The target was a long-chain-fatty-acid–CoA ligase from Streptomyces ipomoeae, or possibly just one domain of it. The site comprised its C-terminal helix, the tail following that helix, and the neighboring strands and loop.

Target sequence: MVEGYPMAPLEIEQAIAAHPDVAAALVFGVPDADTGERAIALVEPEPGRRIDPAALLDHLSGRLGAYKHPSEIAVVEKLPVLSSGKLGRQRLAAEYTSSHTG

Starting antibody Fv: VH: EVKLVESGGDLVKPGGSLKLSCAASGFDSEPGSMSWVRQTPDKRLEWVATILTFIGLKYYPDSVKGRFTISRDNAKNTLYLQMSSLKSEDTAMYYCARHEKDQSQGFQYWGQGTTVTVSS VL: DIELTQSPSSLTVTAGEKVTMSCKSSQSLYSRRYNKDYLTWYQQKPGQPPKLLIYWDSNRASGVPDRFTGSGSGRDFTLTISSVQAEDLAVYYCQNDRVNQDTFGAGTKLELK

Folding the sequences together gives this model.
Amino acid sequence: MVEGYPMAPLEIEQAIAAHPDVAAALVFGVPDADTGERAIALVEPEPGRRIDPAALLDHLSGRLGAYKHPSEIAVVEKLPVLSSGKLGRQRLAAEYTSSHTG
Amino acid sequence: EVKLVESGGDLVKPGGSLKLSCAASGFDSEPGSMSWVRQTPDKRLEWVATILTFIGLKYYPDSVKGRFTISRDNAKNTLYLQMSSLKSEDTAMYYCARHEKDQSQGFQYWGQGTTVTVSS
Amino acid sequence: DIELTQSPSSLTVTAGEKVTMSCKSSQSLYSRRYNKDYLTWYQQKPGQPPKLLIYWDSNRASGVPDRFTGSGSGRDFTLTISSVQAEDLAVYYCQNDRVNQDTFGAGTKLELK
Repeated sequence: MVEGYPMAPLEIEQAIAAHPDVAAALVFGVPDADTGERAIALVEPEPGRRIDPAALLDHLSGRLGAYKHPSEIAVVEKLPVLSSGKLGRQRLAAEYTSSHTG
Repeated sequence: EVKLVESGGDLVKPGGSLKLSCAASGFDSEPGSMSWVRQTPDKRLEWVATILTFIGLKYYPDSVKGRFTISRDNAKNTLYLQMSSLKSEDTAMYYCARHEKDQSQGFQYWGQGTTVTVSS
Repeated sequence: DIELTQSPSSLTVTAGEKVTMSCKSSQSLYSRRYNKDYLTWYQQKPGQPPKLLIYWDSNRASGVPDRFTGSGSGRDFTLTISSVQAEDLAVYYCQNDRVNQDTFGAGTKLELK
């Protein structure tokens, strides 16, 4: 839950993927001491394109309500391959939180 | 026996480029993350790059951001550091270091290091 | 930016003495997510890479002798060697072990008389 809303990773992913420079996006929730859960977005650019996370957040402002914005957008060269949707997102969350990123 | 072996250190001129390698062998499982840490001639330690194994996120301090790129070939169990626009302050012994999947336990394994010297 | 200040910069002691060295952080190293202080200690002997001694402020890494003790919390941390051995001659570094904030102290050099 983010700010009382259920986190909807597929909706956020679809909004991000609508950007012409984005090849694919993966969104997952991590525990957050202040809000309970926060959304992290991994974004893979189209070949030869570059993504500015700030510009991508501006793009989302026209497509998502403020409470649905990911708290972080991180650009990766290649999205990890998930064996299954929910279990794969849980693995992403575990690695992200165990890396001491925040 | 587990080990990490760095290679590719050399003498280069300012503005030059260099690619370091770190071969991992003997480990039973994948790391949680792999990192490069350098030790300058005054013996100070400075973290310079980390890559998360599954996610593939990369992290850099401001001192090298935009100049250094960490990467990993999972099939070859090899970590790389591509360095460009090298400066004299990049002169150091470069170690690769491994965090296990429980990454709250520090760098449990280090290589022997490879020396990079940036000098006119 | 988090700065770690180690003191003293060097120590000269006799074998068998108790040694205490300090690491002070400009900001708290407490992680609410893990309920741990992310302060790590390394030992580096001449000609060798650093070796992990202590993680989470006070947990000994595998194979580290009981004479090494880490303590402290928040911003103030201490490494204690209860009875220094000749093999303990090294530089000791503290580290903020958080990715994207990762920093090392300048080290405390331990020498024997």

Every structure and every change in binding described here was computed, not measured. Numbering runs sequentially along each chain, and residues without a heavy-chain or light-chain label belong to the target.

At the start, CDR-H2 lay against a hydrophobic patch around Leu42, Leu82 and Leu92, with its backbone hydrogen bonded to Glu95. CDR-H3 and the light-chain loops met the end of the helix and the tail. Each mutant was made from, and compared with, the best design so far, called the incumbent.

The first mutant changed heavy-chain serine 104 to phenylalanine in CDR-H3, where the serine had only grazed Ser98 and His100. The calculation disfavored it. No reliable pose emerged, so it is only a guess that the ring was too bulky for the junction of helix and tail.

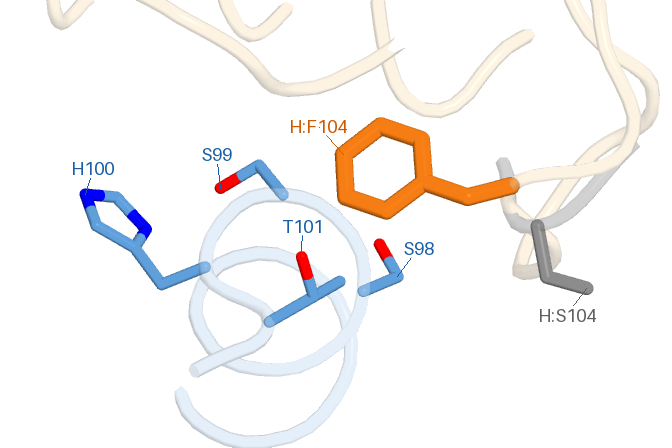
Heavy-chain serine 104 to phenylalanine near target Ser98 and His100, with the old side chain gray, the new one orange and target residues blue. Only one of the repeated predictions is pictured each time, with dashes for its possible hydrogen bonds; some don't hold up in repeat predictions, and the text doesn't count them.

In CDR-L1, light-chain tyrosine 38 to histidine replaced a residue that both rested against His100 and hydrogen bonded to it. By the model, this mutant was less likely to bind. It could not be placed with confidence, but the shorter ring may have lacked the tyrosine's reach.

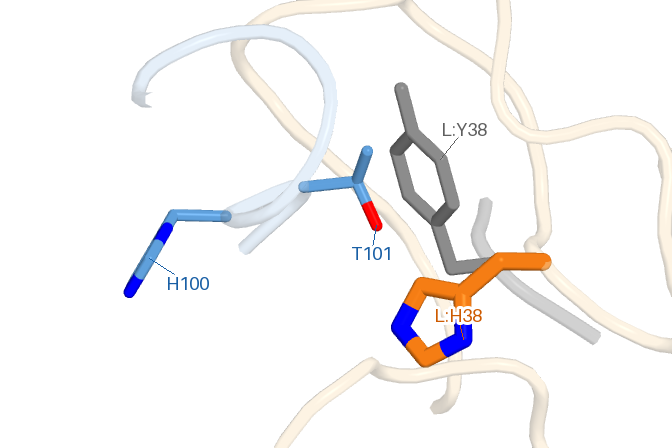
Light-chain tyrosine 38 to histidine, with target His100 and Thr101.

Light-chain arginine 98 to leucine altered a CDR-L3 residue that also lay against His100. The prediction hardly moved, and the starting design remained the incumbent. The leucine contacted Thr101 instead, while heavy-chain Leu57 lost touch with Leu42. One contact with the tail had apparently been traded for another of similar worth.

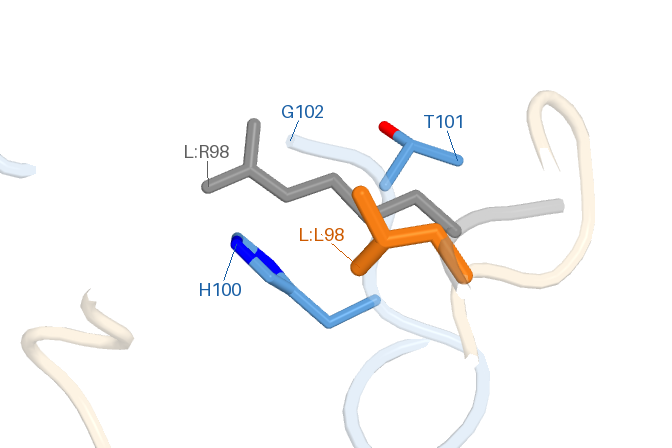
Light-chain arginine 98 to leucine beside target His100, Thr101 and Gly102.

Next came heavy-chain isoleucine 55 to serine in CDR-H2. The isoleucine had nestled among Leu42, Leu92, Glu95 and Tyr96, with its backbone bonded to Glu95. The calculation favored the substitution, making this the new incumbent. Serine kept the backbone bond and added a side-chain hydrogen bond to Glu95. The isoleucine's packing disappeared, as did that of heavy-chain Leu57 on Ala74 and Val76 and of heavy-chain Gln103 on Ser99. A small hydroxyl partner for the carboxylate seemed to outweigh those losses.

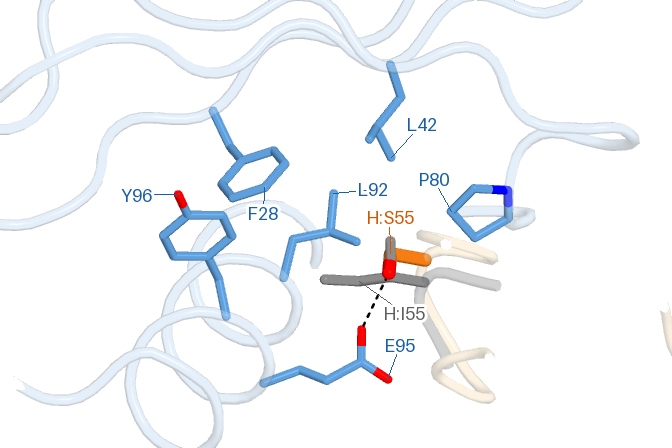
Heavy-chain isoleucine 55 to serine among target Leu42, Leu92, Glu95 and Tyr96.

Heavy-chain phenylalanine 54 to histidine changed the adjacent residue, whose ring sat against Pro80, Leu82, Arg91 and Leu92 while its backbone bonded to Glu95. The model judged this mutant far less likely to bind and gave it no trustworthy pose. A polar imidazole was probably a poor match for that largely hydrophobic surface.

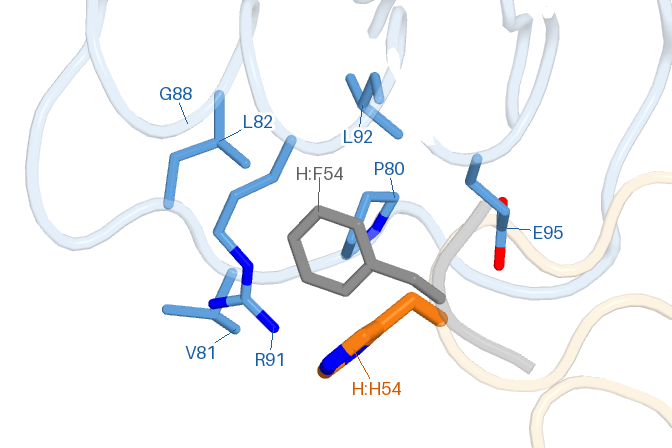
Heavy-chain phenylalanine 54 to histidine, laid onto the earlier design's pose, with target Pro80, Leu82, Arg91 and Leu92.

Heavy-chain phenylalanine 54 to tryptophan replaced the same ring on the same patch. It was disfavored by the calculation. Tryptophan retained all the packing partners and the backbone bond to Glu95, so the contacts did not explain the result, although the larger ring may have fitted less comfortably.

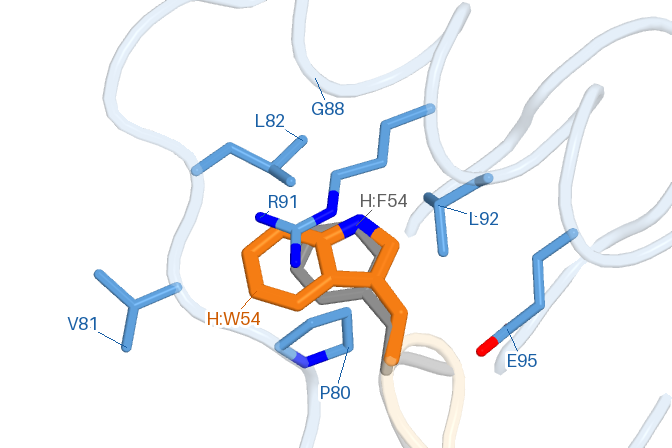
Heavy-chain phenylalanine 54 to tryptophan, with target Pro80, Leu82, Arg91 and Leu92.

Light-chain arginine 98 to asparagine returned to CDR-L3, where the incumbent's arginine now only brushed Ser99 and Thr101. This mutant was more likely to bind, by the model, and was carried forward. The asparagine lay against His100 and Thr101 and hydrogen bonded to both the backbone and side chain of Thr101. Light-chain Ser31 also gained a bond to the Thr101 backbone. Since leucine had made little difference in the earlier background, the benefit plausibly came from the short amide's hydrogen bonding more than from removing a charge.

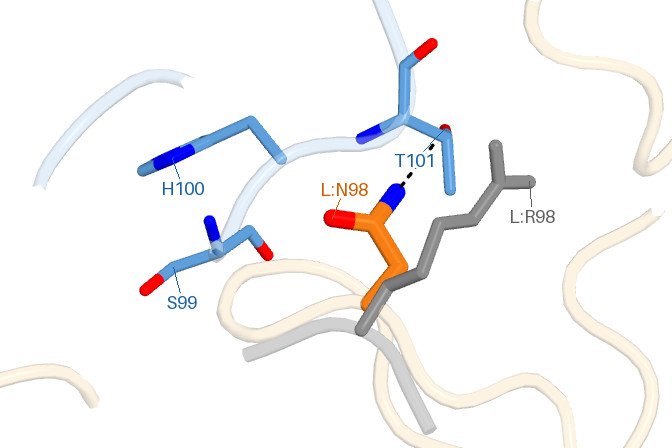
Light-chain arginine 98 to asparagine beside target Ser99, His100 and Thr101.

In CDR-H1, heavy-chain proline 31 to phenylalanine changed a residue with no persistent target contact. The calculation disfavored the mutant. The phenylalanine found no lasting partner either. Heavy-chain Glu30 gained a salt bridge to Arg91, but light-chain Asn98 lost its bond to the Thr101 backbone, suggesting that replacing the rigid proline had shifted how the Fv sat.

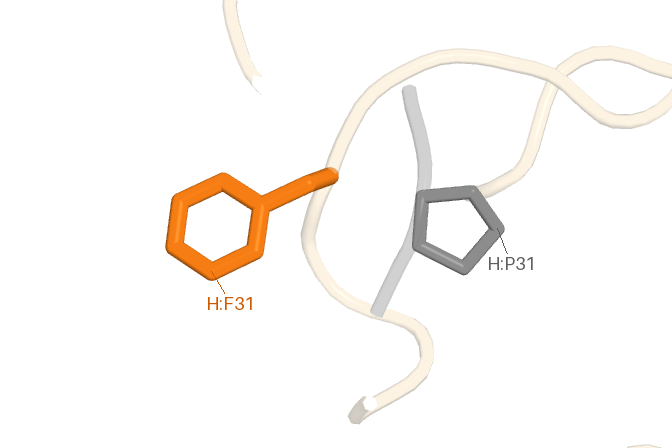
Heavy-chain proline 31 to phenylalanine, with no target residue near enough to be drawn.

One mutant combined heavy-chain glycine 32 to arginine, heavy-chain leucine 52 to histidine and heavy-chain leucine 57 to phenylalanine. The glycine had skimmed Glu95, the first leucine had touched Glu95 and Ser99, and the second had touched Leu42 and Tyr96. The combination was strongly disfavored by the calculation. No dependable pose was found. Crowding or misplaced polarity could have been responsible, but no single substitution could be blamed.

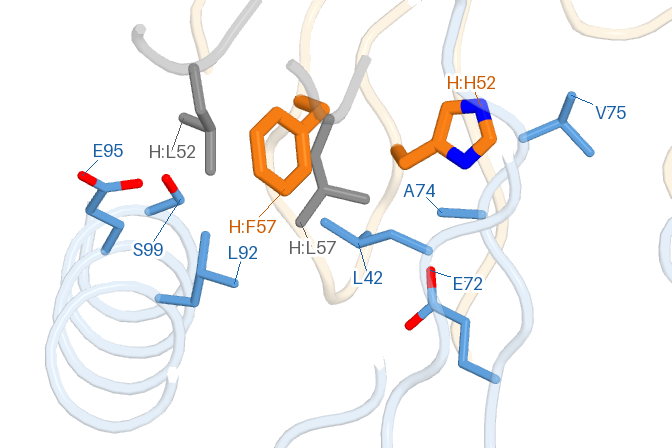
Heavy-chain leucine 57 to phenylalanine and leucine 52 to histidine, with target Leu42, Ala74, Glu95 and Ser99.

Light-chain tyrosine 34 to glutamine removed a CDR-L1 ring that leaned on Thr97 and hydrogen bonded to it. The model rated binding about as likely as before, so the incumbent stayed. Glutamine made no stable contact, but heavy-chain Gln103 gained hydrogen bonds to Ser98 and the Glu95 backbone, along with packing against Ser98, which may have offset the loss.

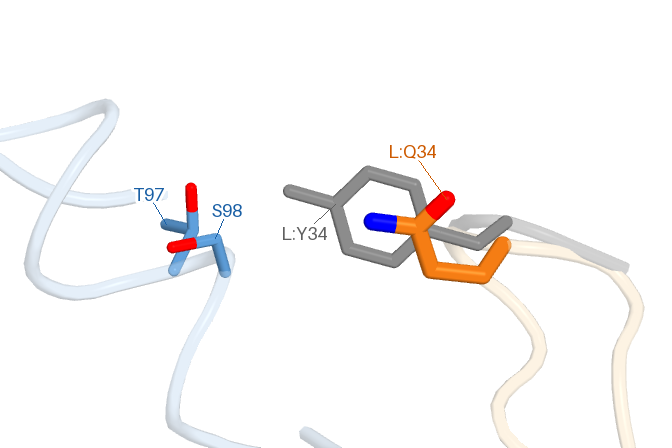
Light-chain tyrosine 34 to glutamine near target Thr97 and Ser98.

Heavy-chain serine 55 to aspartate changed the residue that held Glu95 through both backbone and hydroxyl. Binding became far less likely, by the model. There was no convincing pose to inspect, but the chemistry suggested a cause: aspartate would replace a hydrogen bond donor with a negative charge right beside the target's carboxylate.

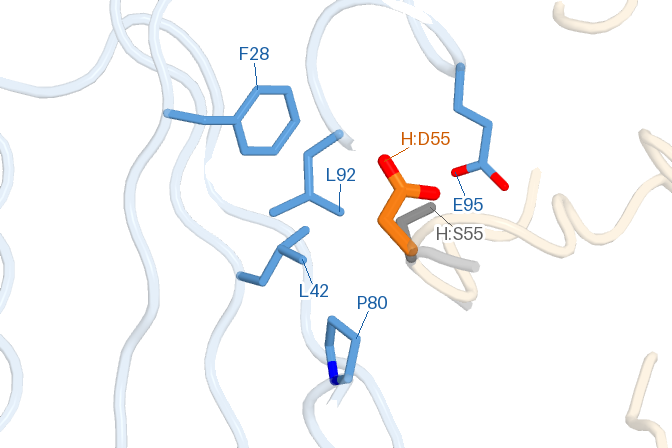
Heavy-chain serine 55 to aspartate, laid onto the earlier design's pose, with target Leu42, Leu92 and Glu95.

Heavy-chain glutamine 103 to tyrosine was then combined with light-chain serine 31 to valine and light-chain aspartate 97 to serine. The glutamine had been in marginal contact with Ser98, and the aspartate with Thr101, while the serine touched Thr101 and bonded to its backbone. The calculation disfavored the set. The tyrosine met Ser99, the valine touched Thr101 without the hydrogen bond, and the new serine had no regular partner. Light-chain Arg33 reached the target's Pro31, and light-chain Tyr38 bonded to the Ser98 backbone. Losing a hydroxyl at the tail may have contributed, though its effect was not isolated.

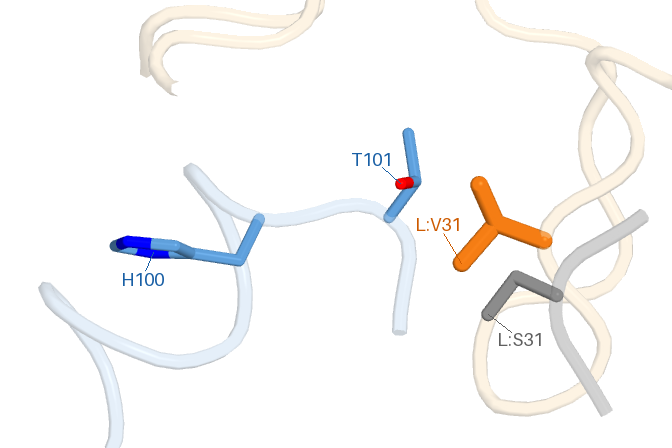
Light-chain serine 31 to valine beside target His100 and Thr101.

Another mutant joined heavy-chain proline 31 to phenylalanine, heavy-chain phenylalanine 54 to leucine and light-chain serine 31 to aspartate. The proline had lacked a lasting contact, the phenylalanine had covered the patch around Leu82, and the serine had held Thr101. By the model, this design was less likely to bind. The new phenylalanine lay on Ala94 and Glu95, the leucine touched Arg91 and Glu95 and kept its backbone bond, and the aspartate bonded to the Gly102 backbone. Light-chain Tyr34 let go of Thr97, and light-chain Asn98 lost its bond to the Thr101 backbone. Those light-chain losses might explain the outcome, but could not be traced to one substitution.

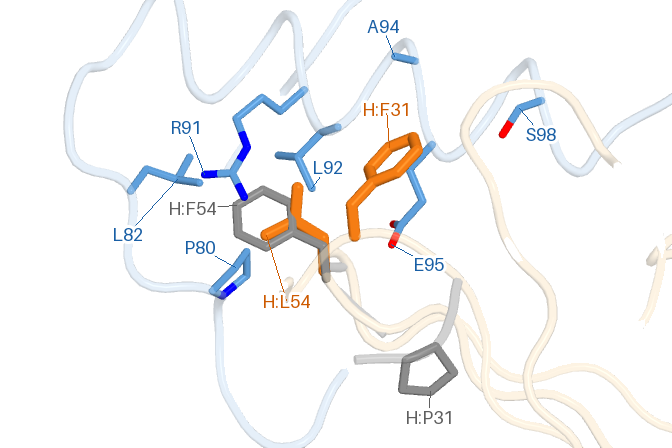
Heavy-chain phenylalanine 54 to leucine and proline 31 to phenylalanine, with target Leu82, Arg91, Ala94 and Glu95.

Heavy-chain glycine 32 to threonine added a side chain at a CDR-H1 position that scarcely reached Glu95. The substitution was disfavored by the calculation. Threonine engaged Glu95 no further, while light-chain Tyr34 again lost Thr97 and light-chain Asn98 its bond to the Thr101 backbone. Glycine's small size or backbone freedom may have mattered, which would also fit the earlier mutant carrying arginine here.

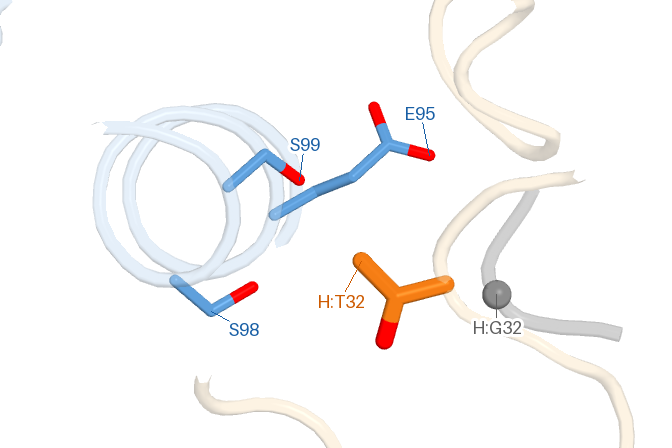
Heavy-chain glycine 32 to threonine near target Glu95, Ser98 and Ser99.

With heavy-chain lysine 58 to isoleucine, CDR-H2 gave up the residue that formed a salt bridge to Glu77. The calculation was essentially indifferent, and the lysine was retained. Isoleucine had no consistent contact, while heavy-chain Gln103 settled against Ser98 and Ser99. Either that compensated, or the salt bridge was worth little, as is common for exposed ones.

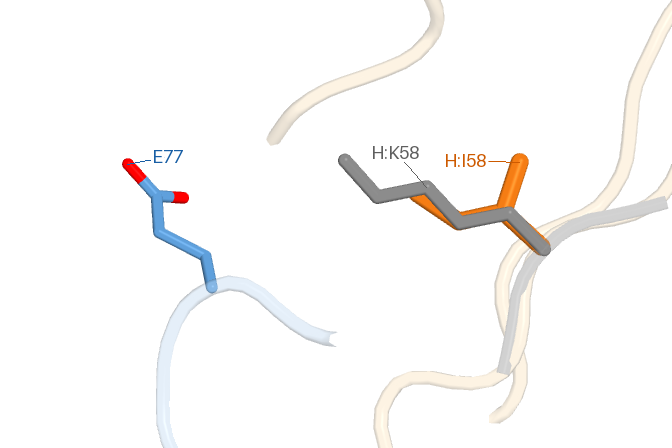
Heavy-chain lysine 58 to isoleucine, with target Glu77.

Heavy-chain glutamine 103 to tyrosine was also tried alone, replacing the CDR-H3 amide that lightly touched Ser98. The model found this mutant less likely to bind. The ring rested on Ser99, but light-chain Ser31 and light-chain Asn98 lost their bonds to the Thr101 backbone, and light-chain Tyr34 no longer packed against Thr97. The bulkier residue may have nudged the tail away from the light-chain loops.

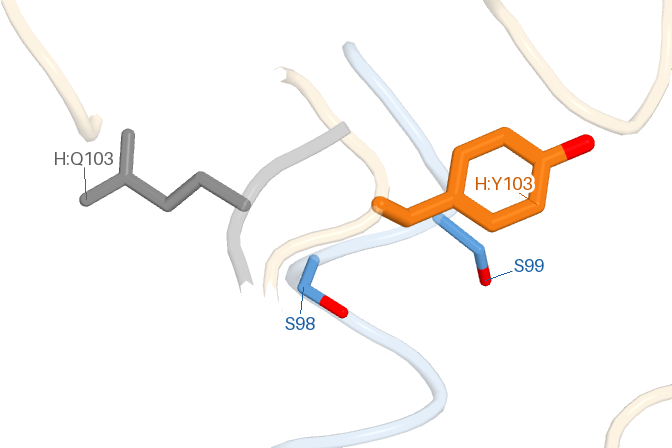
Heavy-chain glutamine 103 to tyrosine beside target Ser98 and Ser99.

Within CDR-H2, heavy-chain threonine 53 to methionine came together with heavy-chain phenylalanine 54 to leucine and heavy-chain leucine 57 to isoleucine. The threonine and phenylalanine had bonded to Glu95 through their backbones, the ring had covered Pro80, Leu82, Arg91 and Leu92, and the leucine had touched Leu42 and Tyr96. This mutant was favored by the calculation and became the incumbent.

The backbone bonds survived. Heavy-chain Leu54 contacted Leu82, Arg91 and Leu92, and heavy-chain Ile57 contacted Leu42 and Ala74. Heavy-chain Ser55 now reached Leu42, the backbone of heavy-chain Lys101 bonded to Ser98, and heavy-chain Gln103 bonded to the Glu95 backbone, although light-chain Tyr34 lost Thr97. The reshaped loop may have let the heavy chain sit more snugly along the helix, but the credit belonged to the set as a whole.

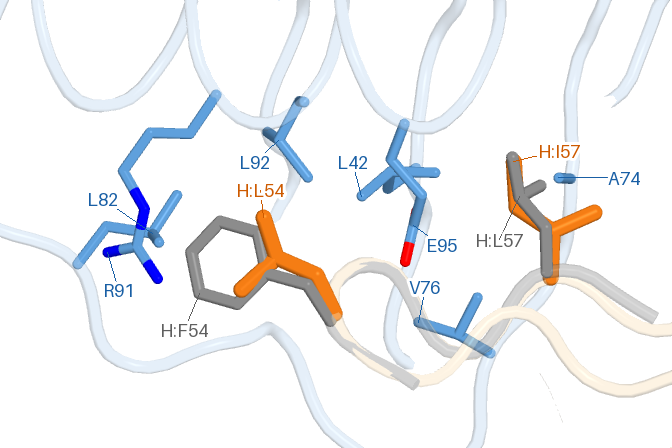
Heavy-chain phenylalanine 54 to leucine and leucine 57 to isoleucine, with target Leu42, Ala74, Leu82, Arg91 and Leu92.

On this background, heavy-chain proline 31 to phenylalanine again replaced a residue without a steady partner. The result was less likely to bind, by the model. The ring lay against Arg91 and Glu95, and heavy-chain Ile57 gained Tyr96, but heavy-chain Lys101 and heavy-chain Gln103 lost their hydrogen bonds to Ser98. As before, the substitution appeared to disturb polar contacts elsewhere.

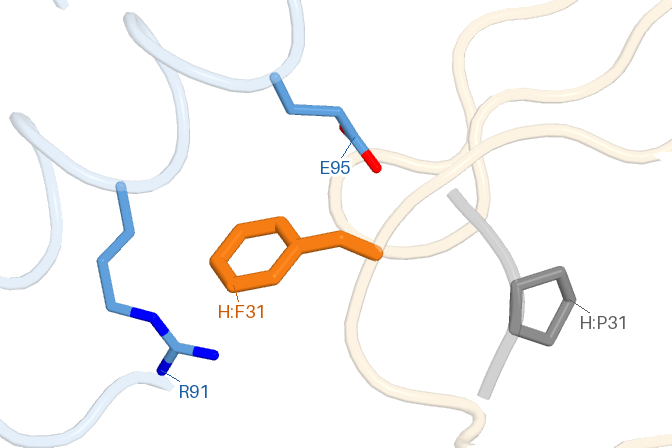
Heavy-chain proline 31 to phenylalanine, with the old binder laid onto the new pose beside target Arg91 and Glu95.

The best design overall therefore carried heavy-chain Met53, Leu54, Ser55 and Ile57, plus light-chain Asn98. By the model, it was far more likely to bind than the starting Fv, and its interface was predicted with confidence.

Final sequence: VH: EVKLVESGGDLVKPGGSLKLSCAASGFDSEPGSMSWVRQTPDKRLEWVATILMLSGIKYYPDSVKGRFTISRDNAKNTLYLQMSSLKSEDTAMYYCARHEKDQSQGFQYWGQGTTVTVSS VL: DIELTQSPSSLTVTAGEKVTMSCKSSQSLYSRRYNKDYLTWYQQKPGQPPKLLIYWDSNRASGVPDRFTGSGSGRDFTLTISSVQAEDLAVYYCQNDNVNQDTFGAGTKLELK

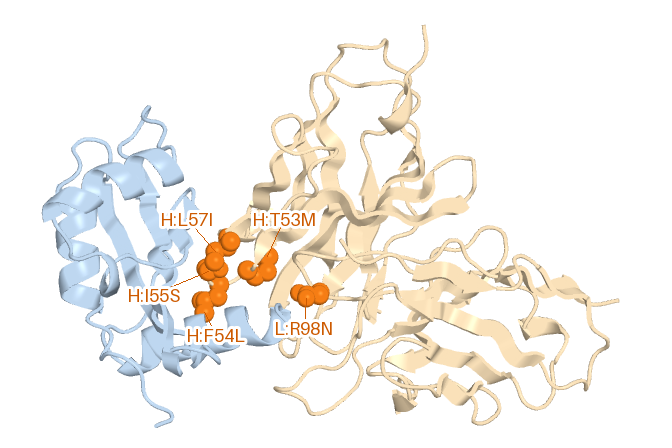
The whole final complex, with the target pale blue, the binder pale orange and the side chains that differ from the start as orange spheres.

For this target, the predictions favored a CDR-H2 built around Glu95, with backbone hydrogen bonds from heavy-chain positions 53 to 55 and a small, neutral donor such as serine at heavy-chain position 55. Around that core they favored aliphatic side chains: heavy-chain Leu52 against Glu95, heavy-chain Leu54 against Leu82, Arg91 and Leu92, and heavy-chain Ile57 against Leu42 and Ala74. The latter two were favored only as a set with heavy-chain Met53.

Toward the tail, the predictions favored modest-sized polar residues, including heavy-chain Gln103 and Ser104 at the target's Ser98, and light-chain Ser31 at its Thr101. Tyrosine was preferred to histidine at light-chain position 38, and light-chain Val99 paired backbone to backbone with Ser99. Light-chain Asn98 was favored when introduced, although its contacts did not persist in the final model. Heavy-chain Lys58 and light-chain Tyr34 could each be replaced at little predicted cost.

The single substitutions most disfavored were aspartate at heavy-chain position 55 and histidine at heavy-chain position 54. The predictions also argued against tryptophan at that latter position, aromatic rings at heavy-chain positions 31, 103 and 104, and enlarging heavy-chain Gly32. Extra packing was generally disfavored when it came with the loss of hydrogen bonds to Ser98 or Thr101.